Side-chain changes in a minibinder against a Chloroflexota nucleotidyltransferase domain

The starting design was a helical minibinder of 93 residues, modelled against a nucleotidyltransferase domain-containing protein from Chloroflexota. Every structure and binding change described here came from computation, and none was observed in an experiment.

Target sequence: MMDEDNLTDLRQLLASQLARHSEIHFAVLYGSAAEGGPFRDLDVGLFVDRSAVPASRDWDFAFELAVELEAAISYPVDVRVINDASLPFRFSVSRGIPLLVNDEETWVNFLEWTWIMYFDFQPVAMQYLKEMK

Starting binder: SREERMKEAAKRVAVKLIERYLDRLRKYFTDDEIRELLDAIENGDIDTLLRYAELILSEGIDGLADFLFFLISVLRGDPAAYRVIREIARRRR

Predicted complex (target, then binder):
């Protein structure tokens, strides 16, 4: 399909642009584009090196990168730093398509910790509700 | 590869969750069955994993069952699909 070939091209362009930023431990395409649904923009989640990008700079770093990426690929990009994201949001990113992995250990630890917490906490809460009388 | 690293991560988490649920699993499953499940995780045996996920869900160990469905989705290269896999499995029972 033309859309599938176009998305593959956009993913490759995103990956090459993201690779220019050593501050990024890994970056993931998530949301509708990653799930094969209709999309108006590309959602990119960034896990950054906190020694290079302090939490106070998350919004600025993400905004500047979004402008850079959109200019480079000629398609709207939404960028979010995910280092301090909520567990449900981390889980949604963990199911996306990795665009860049500069630090595989950090990426694997993110997956494992997110999955352990998401599935351990959620089932316990549901079991508690089932046992209420 | 990134895909292989993701699969390895999911397998490690599955083993850790089985350890956390081991006392509950022993109420319903023999040691041989638990070993078969662990082997299926290691080998990526989707058919065996699906069978145990359905059995574990039927015994009310929802968290472990849900993760096994997620593991299956990762092994199939589509980690977003785990809720669909779970729903299909429920309908077939």
């Amino acid at each position: 399909m033309m859309d599938e070939d176009n998305l593959t091209d956009l993913r490759q362009l995103l990956a090459s642009q993201l690779a220019r930023h050593s501050e990024i431990h890994f970056a993931v395409l998530y949301g509708s584009a990653a799930e094969g649904g209709p999309f108006r923009d590309l959602d990119v989640g960034l896990f950054v090196d906190r020694s290079a990008v302090p939490a106070s700079r998350d919004w600025d770093f993400a905004f500047e990168l979004a402008v850079e990426l959109e200019a480079a690929i000629s398609y709207p990009v939404d960028v979010r730093v995910i280092n301090d994201a909520s567990l449900p949001f981390r889980f949604s990113v963990s199911r996306g398509i990795p665009l860049l992995v500069n630090d595989e250990e950090t990426w694997v630890n993110f997956l494992e910790w997110t999955w352990i917490m998401y599935f351990d906490f959620q089932p316990v809460a549901m079991q508690y509700l089932k046992e209420m009388k | 590869s990134r895909e292989e690293r993701m699969k390895e991560a999911a397998k490690r988490v599955a083993v850790k969750l089985i350890e956390r649920y081991l006392d509950r699993l022993r109420k319903y499953f023999t040691d041989d069955e638990i070993r078969e499940l662990l082997d299926a995780i290691e080998n990526g045996d989707i058919d065996t994993l699906l069978r145990y996920a359905e059995l574990i869900l039927s015994e009310g160990i929802d968290g472990l069952a849900d993760f096994l469905f997620f593991l299956i989705s990762v092994l199939r290269g589509d980690p977003a699909a785990y809720r669909v896999i779970r729903e299909i499995a429920r309908r077939r029972r």

The binder's helix 1 ran along the target from Pro98 and Val101, past Trp107, Leu111 and Trp115, to Asp120, forming salt bridges with target Glu104, Glu112 and Asp120. Helices 4 and 5 covered an adjoining patch made of target Phe91, Arg95, Trp115 and Phe119. Each round changed binder residues in the parent, the best design up to that point, and was judged against it.

1. p.Met6Leu + p.Arg12Leu. In the parent, Met6 rested against target Trp107 and Leu111, and Arg12 formed a salt bridge with target Glu112. The variant was predicted to bind far more weakly. It had no reliable pose from which to read contacts. Branched leucine may have fitted less well than flexible methionine, or a hydrocarbon may have been a poor neighbor for the glutamate.

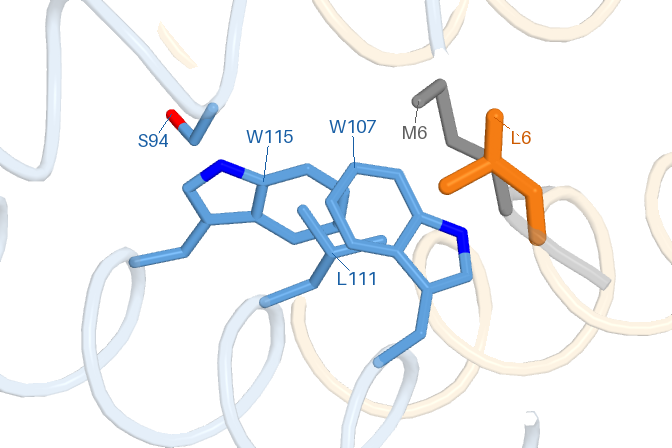
The p.Met6Leu change near target Trp107, Leu111 and Trp115, with the old side chain gray, the new one orange and target residues blue. Only one of the repeated predictions is pictured each time, with dashes for its possible hydrogen bonds; the description keeps to bonds found in a majority of the models.

2. p.Ala10Ile + p.Arg24Tyr. Ala10 lay against target Trp115, while Arg24 only grazed target Gln127. The pair was computed to be strongly unfavorable, and the binder could not be placed with confidence. An alanine touching a large ring may leave little room for growth, so crowding by isoleucine was a plausible cause, although the tyrosine could not be excluded.

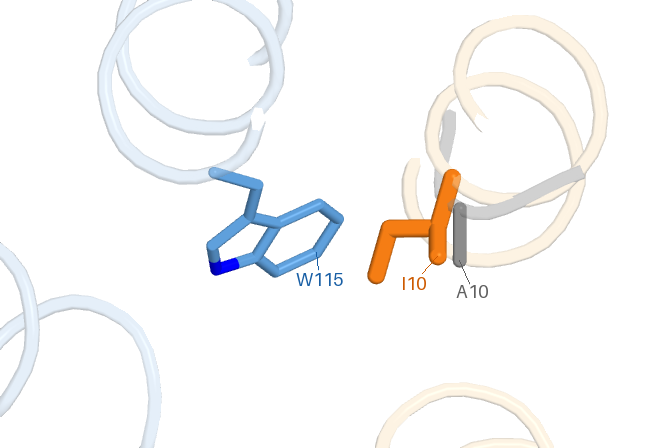
The p.Ala10Ile change beside target Trp115, with the variant superimposed on the parent's pose.

3. p.Arg20Pro + p.Pro79Thr. Arg20 leaned on target Asp120 and paired with its charge, and Pro79 in helix 5 touched target Arg95. Predicted binding was about the same, and the parent was kept. Pro20 made no lasting target contact, while Thr79 stayed against Arg95 and hydrogen-bonded to its backbone. Binder Met6, Asp66 and Phe67 lost touch with target Leu111, Phe119 and Trp115, respectively. The new bond may have offset these losses, or they may have mattered little.

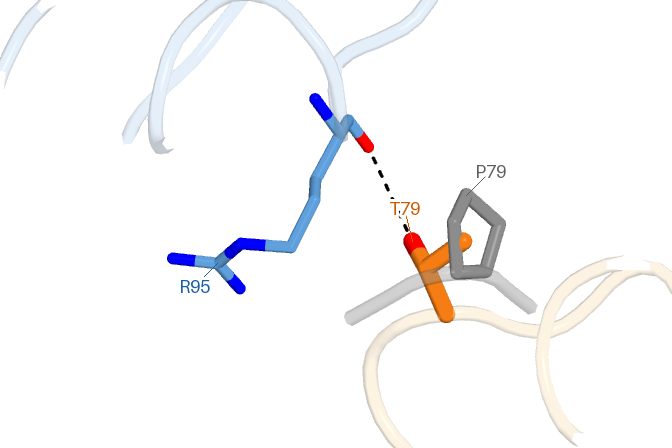
The p.Pro79Thr change beside target Arg95.

4. p.Arg2Leu + p.Arg5Val. Arg2 lay across target Pro98, Val101 and Trp107, and Arg5 touched target Val108 and made a salt bridge with Glu104. This design was predicted to bind more tightly and became the parent. Leu2 kept the same neighbors, while Val5 gave up the salt bridge and settled against Glu104 and Trp107. Leucine probably covered this nonpolar patch without the cost of drawing a charge away from water, though neither change was tested alone.

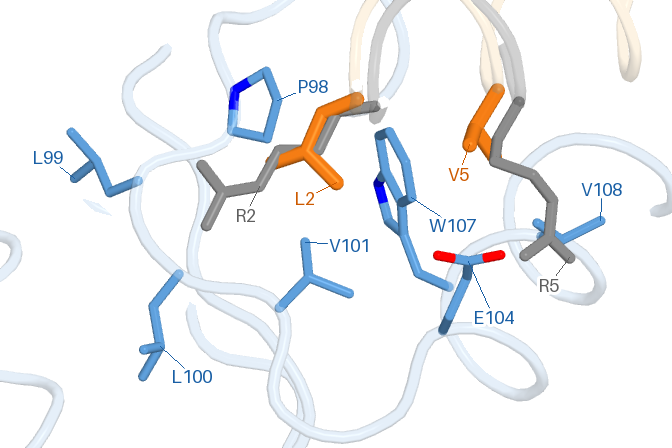
The p.Arg2Leu and p.Arg5Val changes among target Pro98, Val101, Glu104, Trp107 and Val108.

5. p.Leu17Pro + p.Gly63Asn. Both positions were peripheral, with Leu17 brushing target Phe119 and Asp120, and Gly63 brushing Phe119. Together the changes were computed to be unfavorable. Pro17 met target Phe121, as did binder Arg20, Tyr21 and Phe67, while Asn63 made only glancing contact. Salt bridges from binder Lys16 to target Glu112 and from Arg20 to target Asp120 disappeared, along with the contact between binder Phe67 and target Trp115. Proline lacks the backbone NH that helical hydrogen bonding requires, and it may have distorted helix 1.

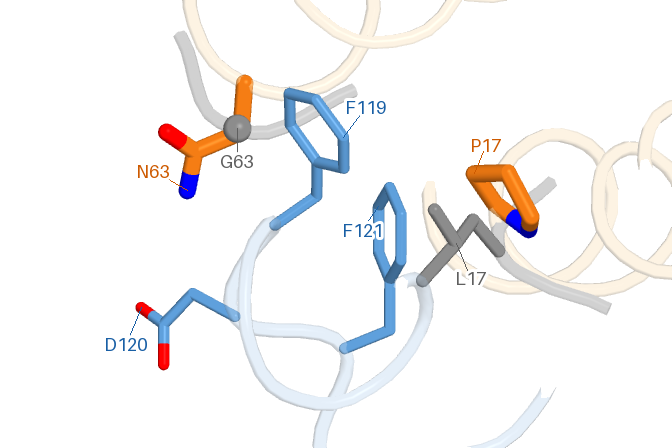
The p.Leu17Pro and p.Gly63Asn changes near target Phe119, Asp120 and Phe121.

6. p.Ala9Ile + p.Val13His. Ala9 touched target Glu112, and Val13 nestled among target Glu112, Trp115 and Ile116. Much weaker binding was predicted, with no dependable model of the complex. Both replacements added bulk one turn apart on the same helical face, which could have held helix 1 away from the target.

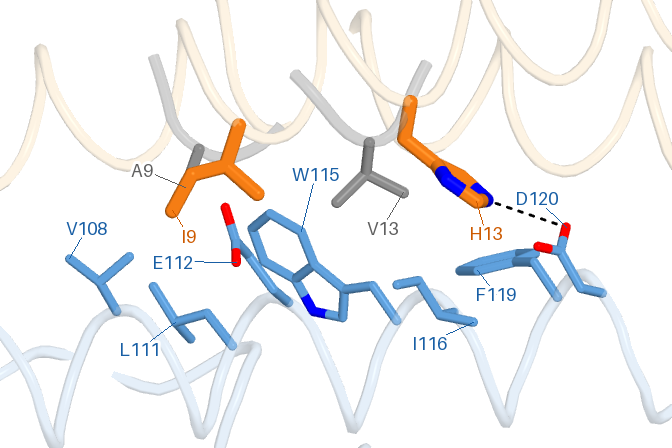
The p.Ala9Ile and p.Val13His changes near target Glu112, Trp115 and Ile116.

7. p.Leu17Asp + p.Phe67Glu. Leu17 skimmed target Phe119 and Asp120, while Phe67 in helix 4 pressed against target Trp115 and Phe119. These changes were computed to be highly unfavorable, and the pose was too uncertain to interpret. Glutamate would have put a charge where aromatic rings had met, and aspartate might have repelled target Asp120. Either could have contributed.

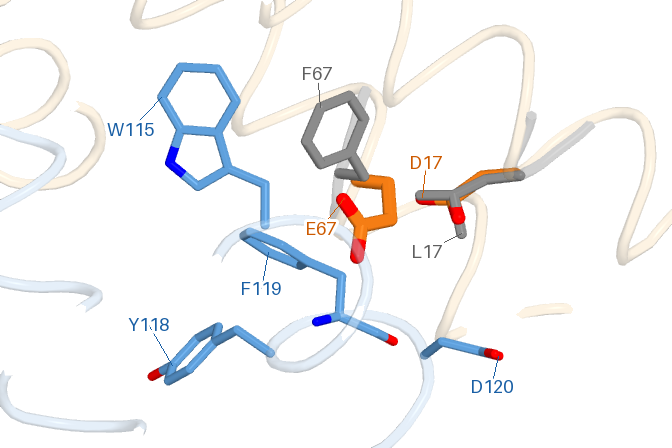
The p.Leu17Asp and p.Phe67Glu changes near target Trp115, Phe119 and Asp120, with the variant overlaid on the parent's pose.

8. p.Gly63Phe + p.Tyr82Trp. Gly63 scarcely reached target Phe119, and Tyr82 in helix 5 contacted target Phe91 and Phe119. The variant was predicted to bind much more weakly. The binder shifted, with Phe63 against Phe119 and Asp120, and Trp82 keeping Phe119 but losing Phe91. Binder Arg83 also moved away from target Arg95. The added bulk seemed to displace the binder, so the new aromatic contact may have come at the expense of overall fit.

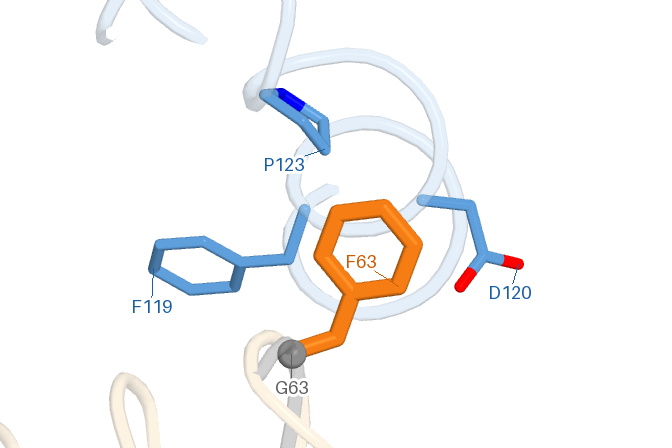
The p.Gly63Phe change near target Phe119 and Asp120, with the parent superimposed on the new pose.

9. p.Arg12Asn + p.Pro79Leu. Arg12 paired with target Glu112, and Pro79 sat against target Arg95. The result was computed to be roughly neutral, so the parent stood. Asn12 hydrogen-bonded to Glu112, Leu79 kept the Arg95 contact, and binder Tyr21 gained a hydrogen bond to target Asp120. A neutral polar group thus appeared adequate at position 12, an option that the leucine of round 1 had not offered.

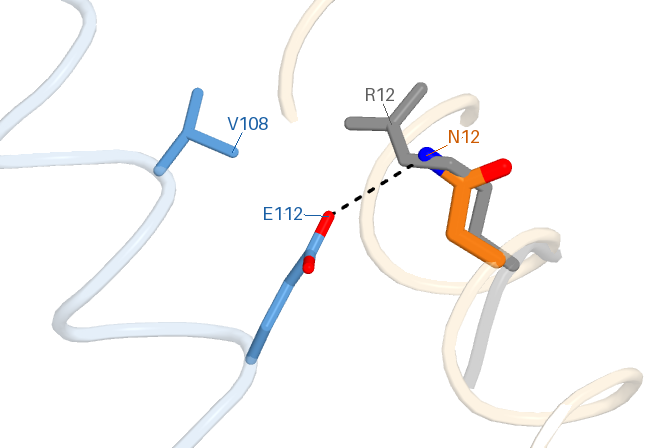
The p.Arg12Asn change near target Val108 and Glu112.

10. p.Leu2Val + p.Val13Ile. Leu2 covered target Pro98, Val101 and Trp107, and Val13 contacted target Glu112, Trp115 and Ile116. Predicted binding was far weaker. Both new residues kept their predecessors' neighbors, so their contacts did not explain the drop. Elsewhere, binder Lys16 lost its salt bridge to target Glu112, and binder Phe67 parted from target Trp115. Perhaps one extra carbon at position 13 disturbed the fit, or the shorter valine filled its site less well.

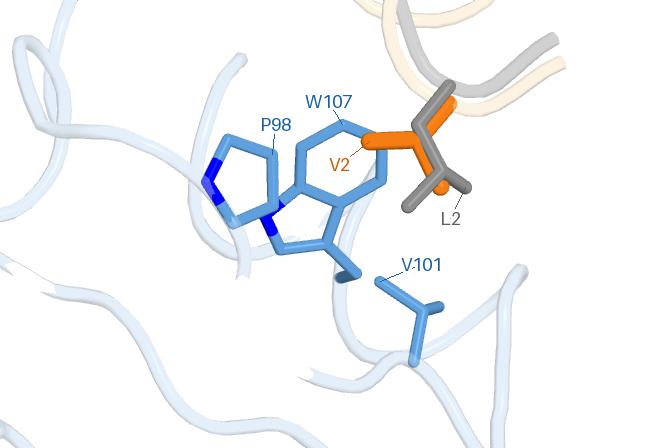
The p.Leu2Val change among target Pro98, Val101 and Trp107.

11. p.Leu2Met + p.Phe70Trp. Leu2 sat on the target's Pro98, Val101 and Trp107 patch, and Phe70 in helix 4 was ringed by target Phe91, Arg95, Trp115 and Phe119. This combination was computed to be unfavorable. Met2 and Trp70 retained those partners, but binder Pro79 lost contact with Arg95. The larger indole may have nudged helix 5 away, though flexible methionine could also have carried a cost.

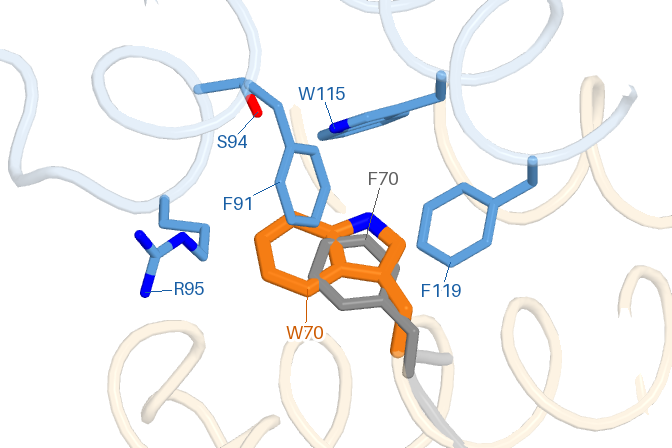
The p.Phe70Trp change among target Phe91, Arg95, Trp115 and Phe119.

12. p.Val13Lys + p.Asp66Met. Val13 was seated against target Glu112, Trp115 and Ile116, and Asp66 touched target Phe119. The design was predicted to bind far more weakly and yielded no trustworthy pose. Despite the nearby glutamate, a long, charged lysine probably suited this close, partly nonpolar site poorly. The effect of methionine could not be separated.

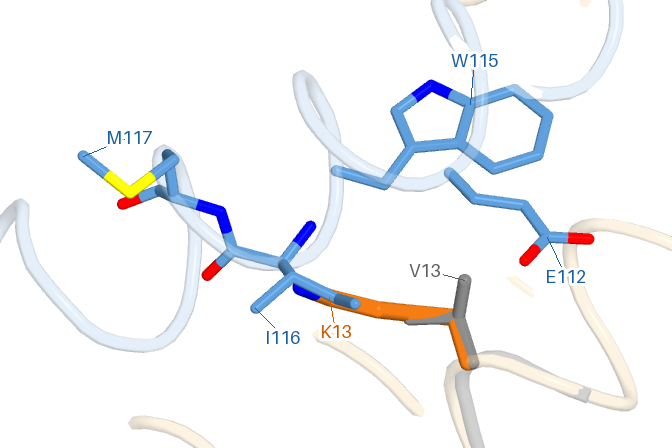
The p.Val13Lys change near target Glu112, Trp115 and Ile116, with the variant placed on the parent's pose.

13. p.Val13Gln + p.Ala80Arg. Val13 again started among target Glu112, Trp115 and Ile116, while Ala80 in helix 5 touched target Glu35. The changes were computed to be strongly unfavorable. In a shifted pose, Gln13 kept Glu112 and Ile116 but lost Trp115, and Arg80 touched Glu35 without forming a salt bridge. Histidine, isoleucine, lysine and glutamine are all larger than valine, suggesting a size limit at position 13, although each had come with another change.

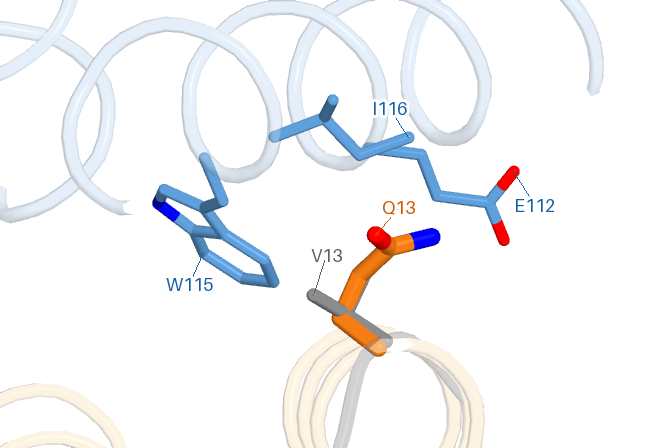
The p.Val13Gln change near target Glu112, Trp115 and Ile116.

14. p.Phe67Tyr + p.Arg83Asp. Phe67 lay against target Trp115 and Phe119, and Arg83 in helix 5 stood close to the like charge of target Arg95. The pair was computed to be favorable, and this design became the parent. Tyr67 preserved both aromatic contacts, while Asp83 formed a salt bridge with Arg95. Turning repulsion into attraction was the likeliest explanation, but the tyrosine may have shared in the gain.

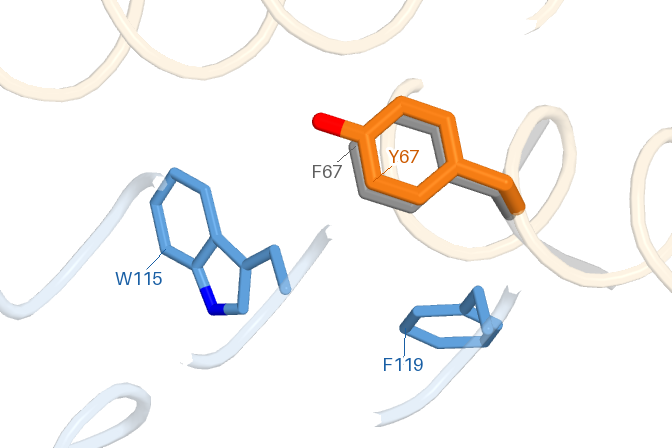
The p.Phe67Tyr change beside target Trp115 and Phe119.

15. p.Val5Lys + p.Ala80Ser. Val5 rested on target Glu104 and Trp107, and Ala80 on target Glu35. Predicted binding was essentially unchanged, and neither change was carried forward. Lys5 left Trp107 but formed a salt bridge with Glu104, Ser80 stayed against Glu35, and binder Tyr67 lost contact with target Trp115. Position 5 apparently could trade nonpolar contact for charge pairing, which hinted that position 2 had mattered more in round 4.

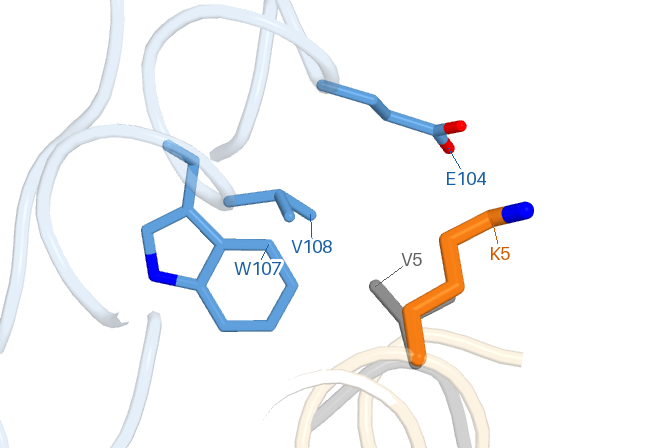
The p.Val5Lys change near target Glu104, Trp107 and Val108.

16. p.Leu2Lys + p.Phe70Lys. Leu2 covered target Pro98, Val101 and Trp107, and Phe70 sat among target Phe91, Arg95, Trp115 and Phe119. The variant was predicted to bind much more weakly. It adopted a different pose, with salt bridges from Lys2 to target Asp120 and from Lys70 to target Glu112. Charging both nonpolar anchors probably removed the basis for the original placement, and the new ion pairs did not appear to compensate.

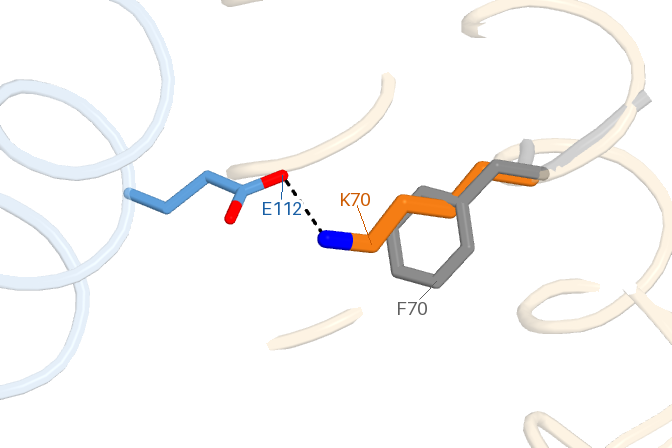
The p.Phe70Lys change and target Glu112, with the parent superimposed on the new pose.

The best design was that of round 14, carrying p.Arg2Leu + p.Arg5Val + p.Phe67Tyr + p.Arg83Asp. It was predicted to bind more tightly than the starting design, with a confidently modelled interface.

Final binder: SLEEVMKEAAKRVAVKLIERYLDRLRKYFTDDEIRELLDAIENGDIDTLLRYAELILSEGIDGLADYLFFLISVLRGDPAAYDVIREIARRRR

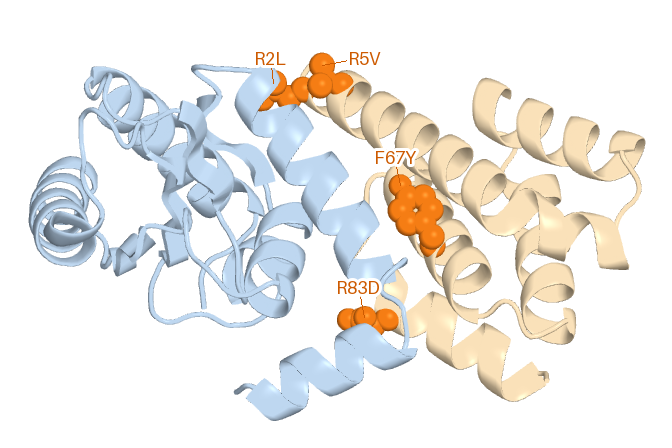
The whole final complex, with the target pale blue, the binder pale orange and side chains differing from the start shown as orange spheres.

For this target, the predictions favored closely fitted nonpolar contacts bordered by complementary charges, though paired changes left each position's role an inference. On helix 1, they favored leucine at binder position 2 against target Pro98, Val101 and Trp107, and retaining Met6 and the small Ala9, Ala10 and Val13 along the target helix bearing Leu111, Glu112, Trp115 and Ile116. Around target Phe91, Trp115 and Phe119, they favored binder Tyr67 or Phe67, Phe70 and Tyr82. Near the target's charges, they favored aspartate at position 83 facing Arg95, and a polar or basic residue at position 12 facing Glu112, with Lys16 retained beside it.

Binder positions 5 and 79 tolerated varied chemistry, and the salt bridge from binder Arg20 appeared dispensable. The predictions argued against added bulk at positions 9, 10, 13, 63, 70 and 82, proline at 17, and charges at the aromatic positions 67 and 70.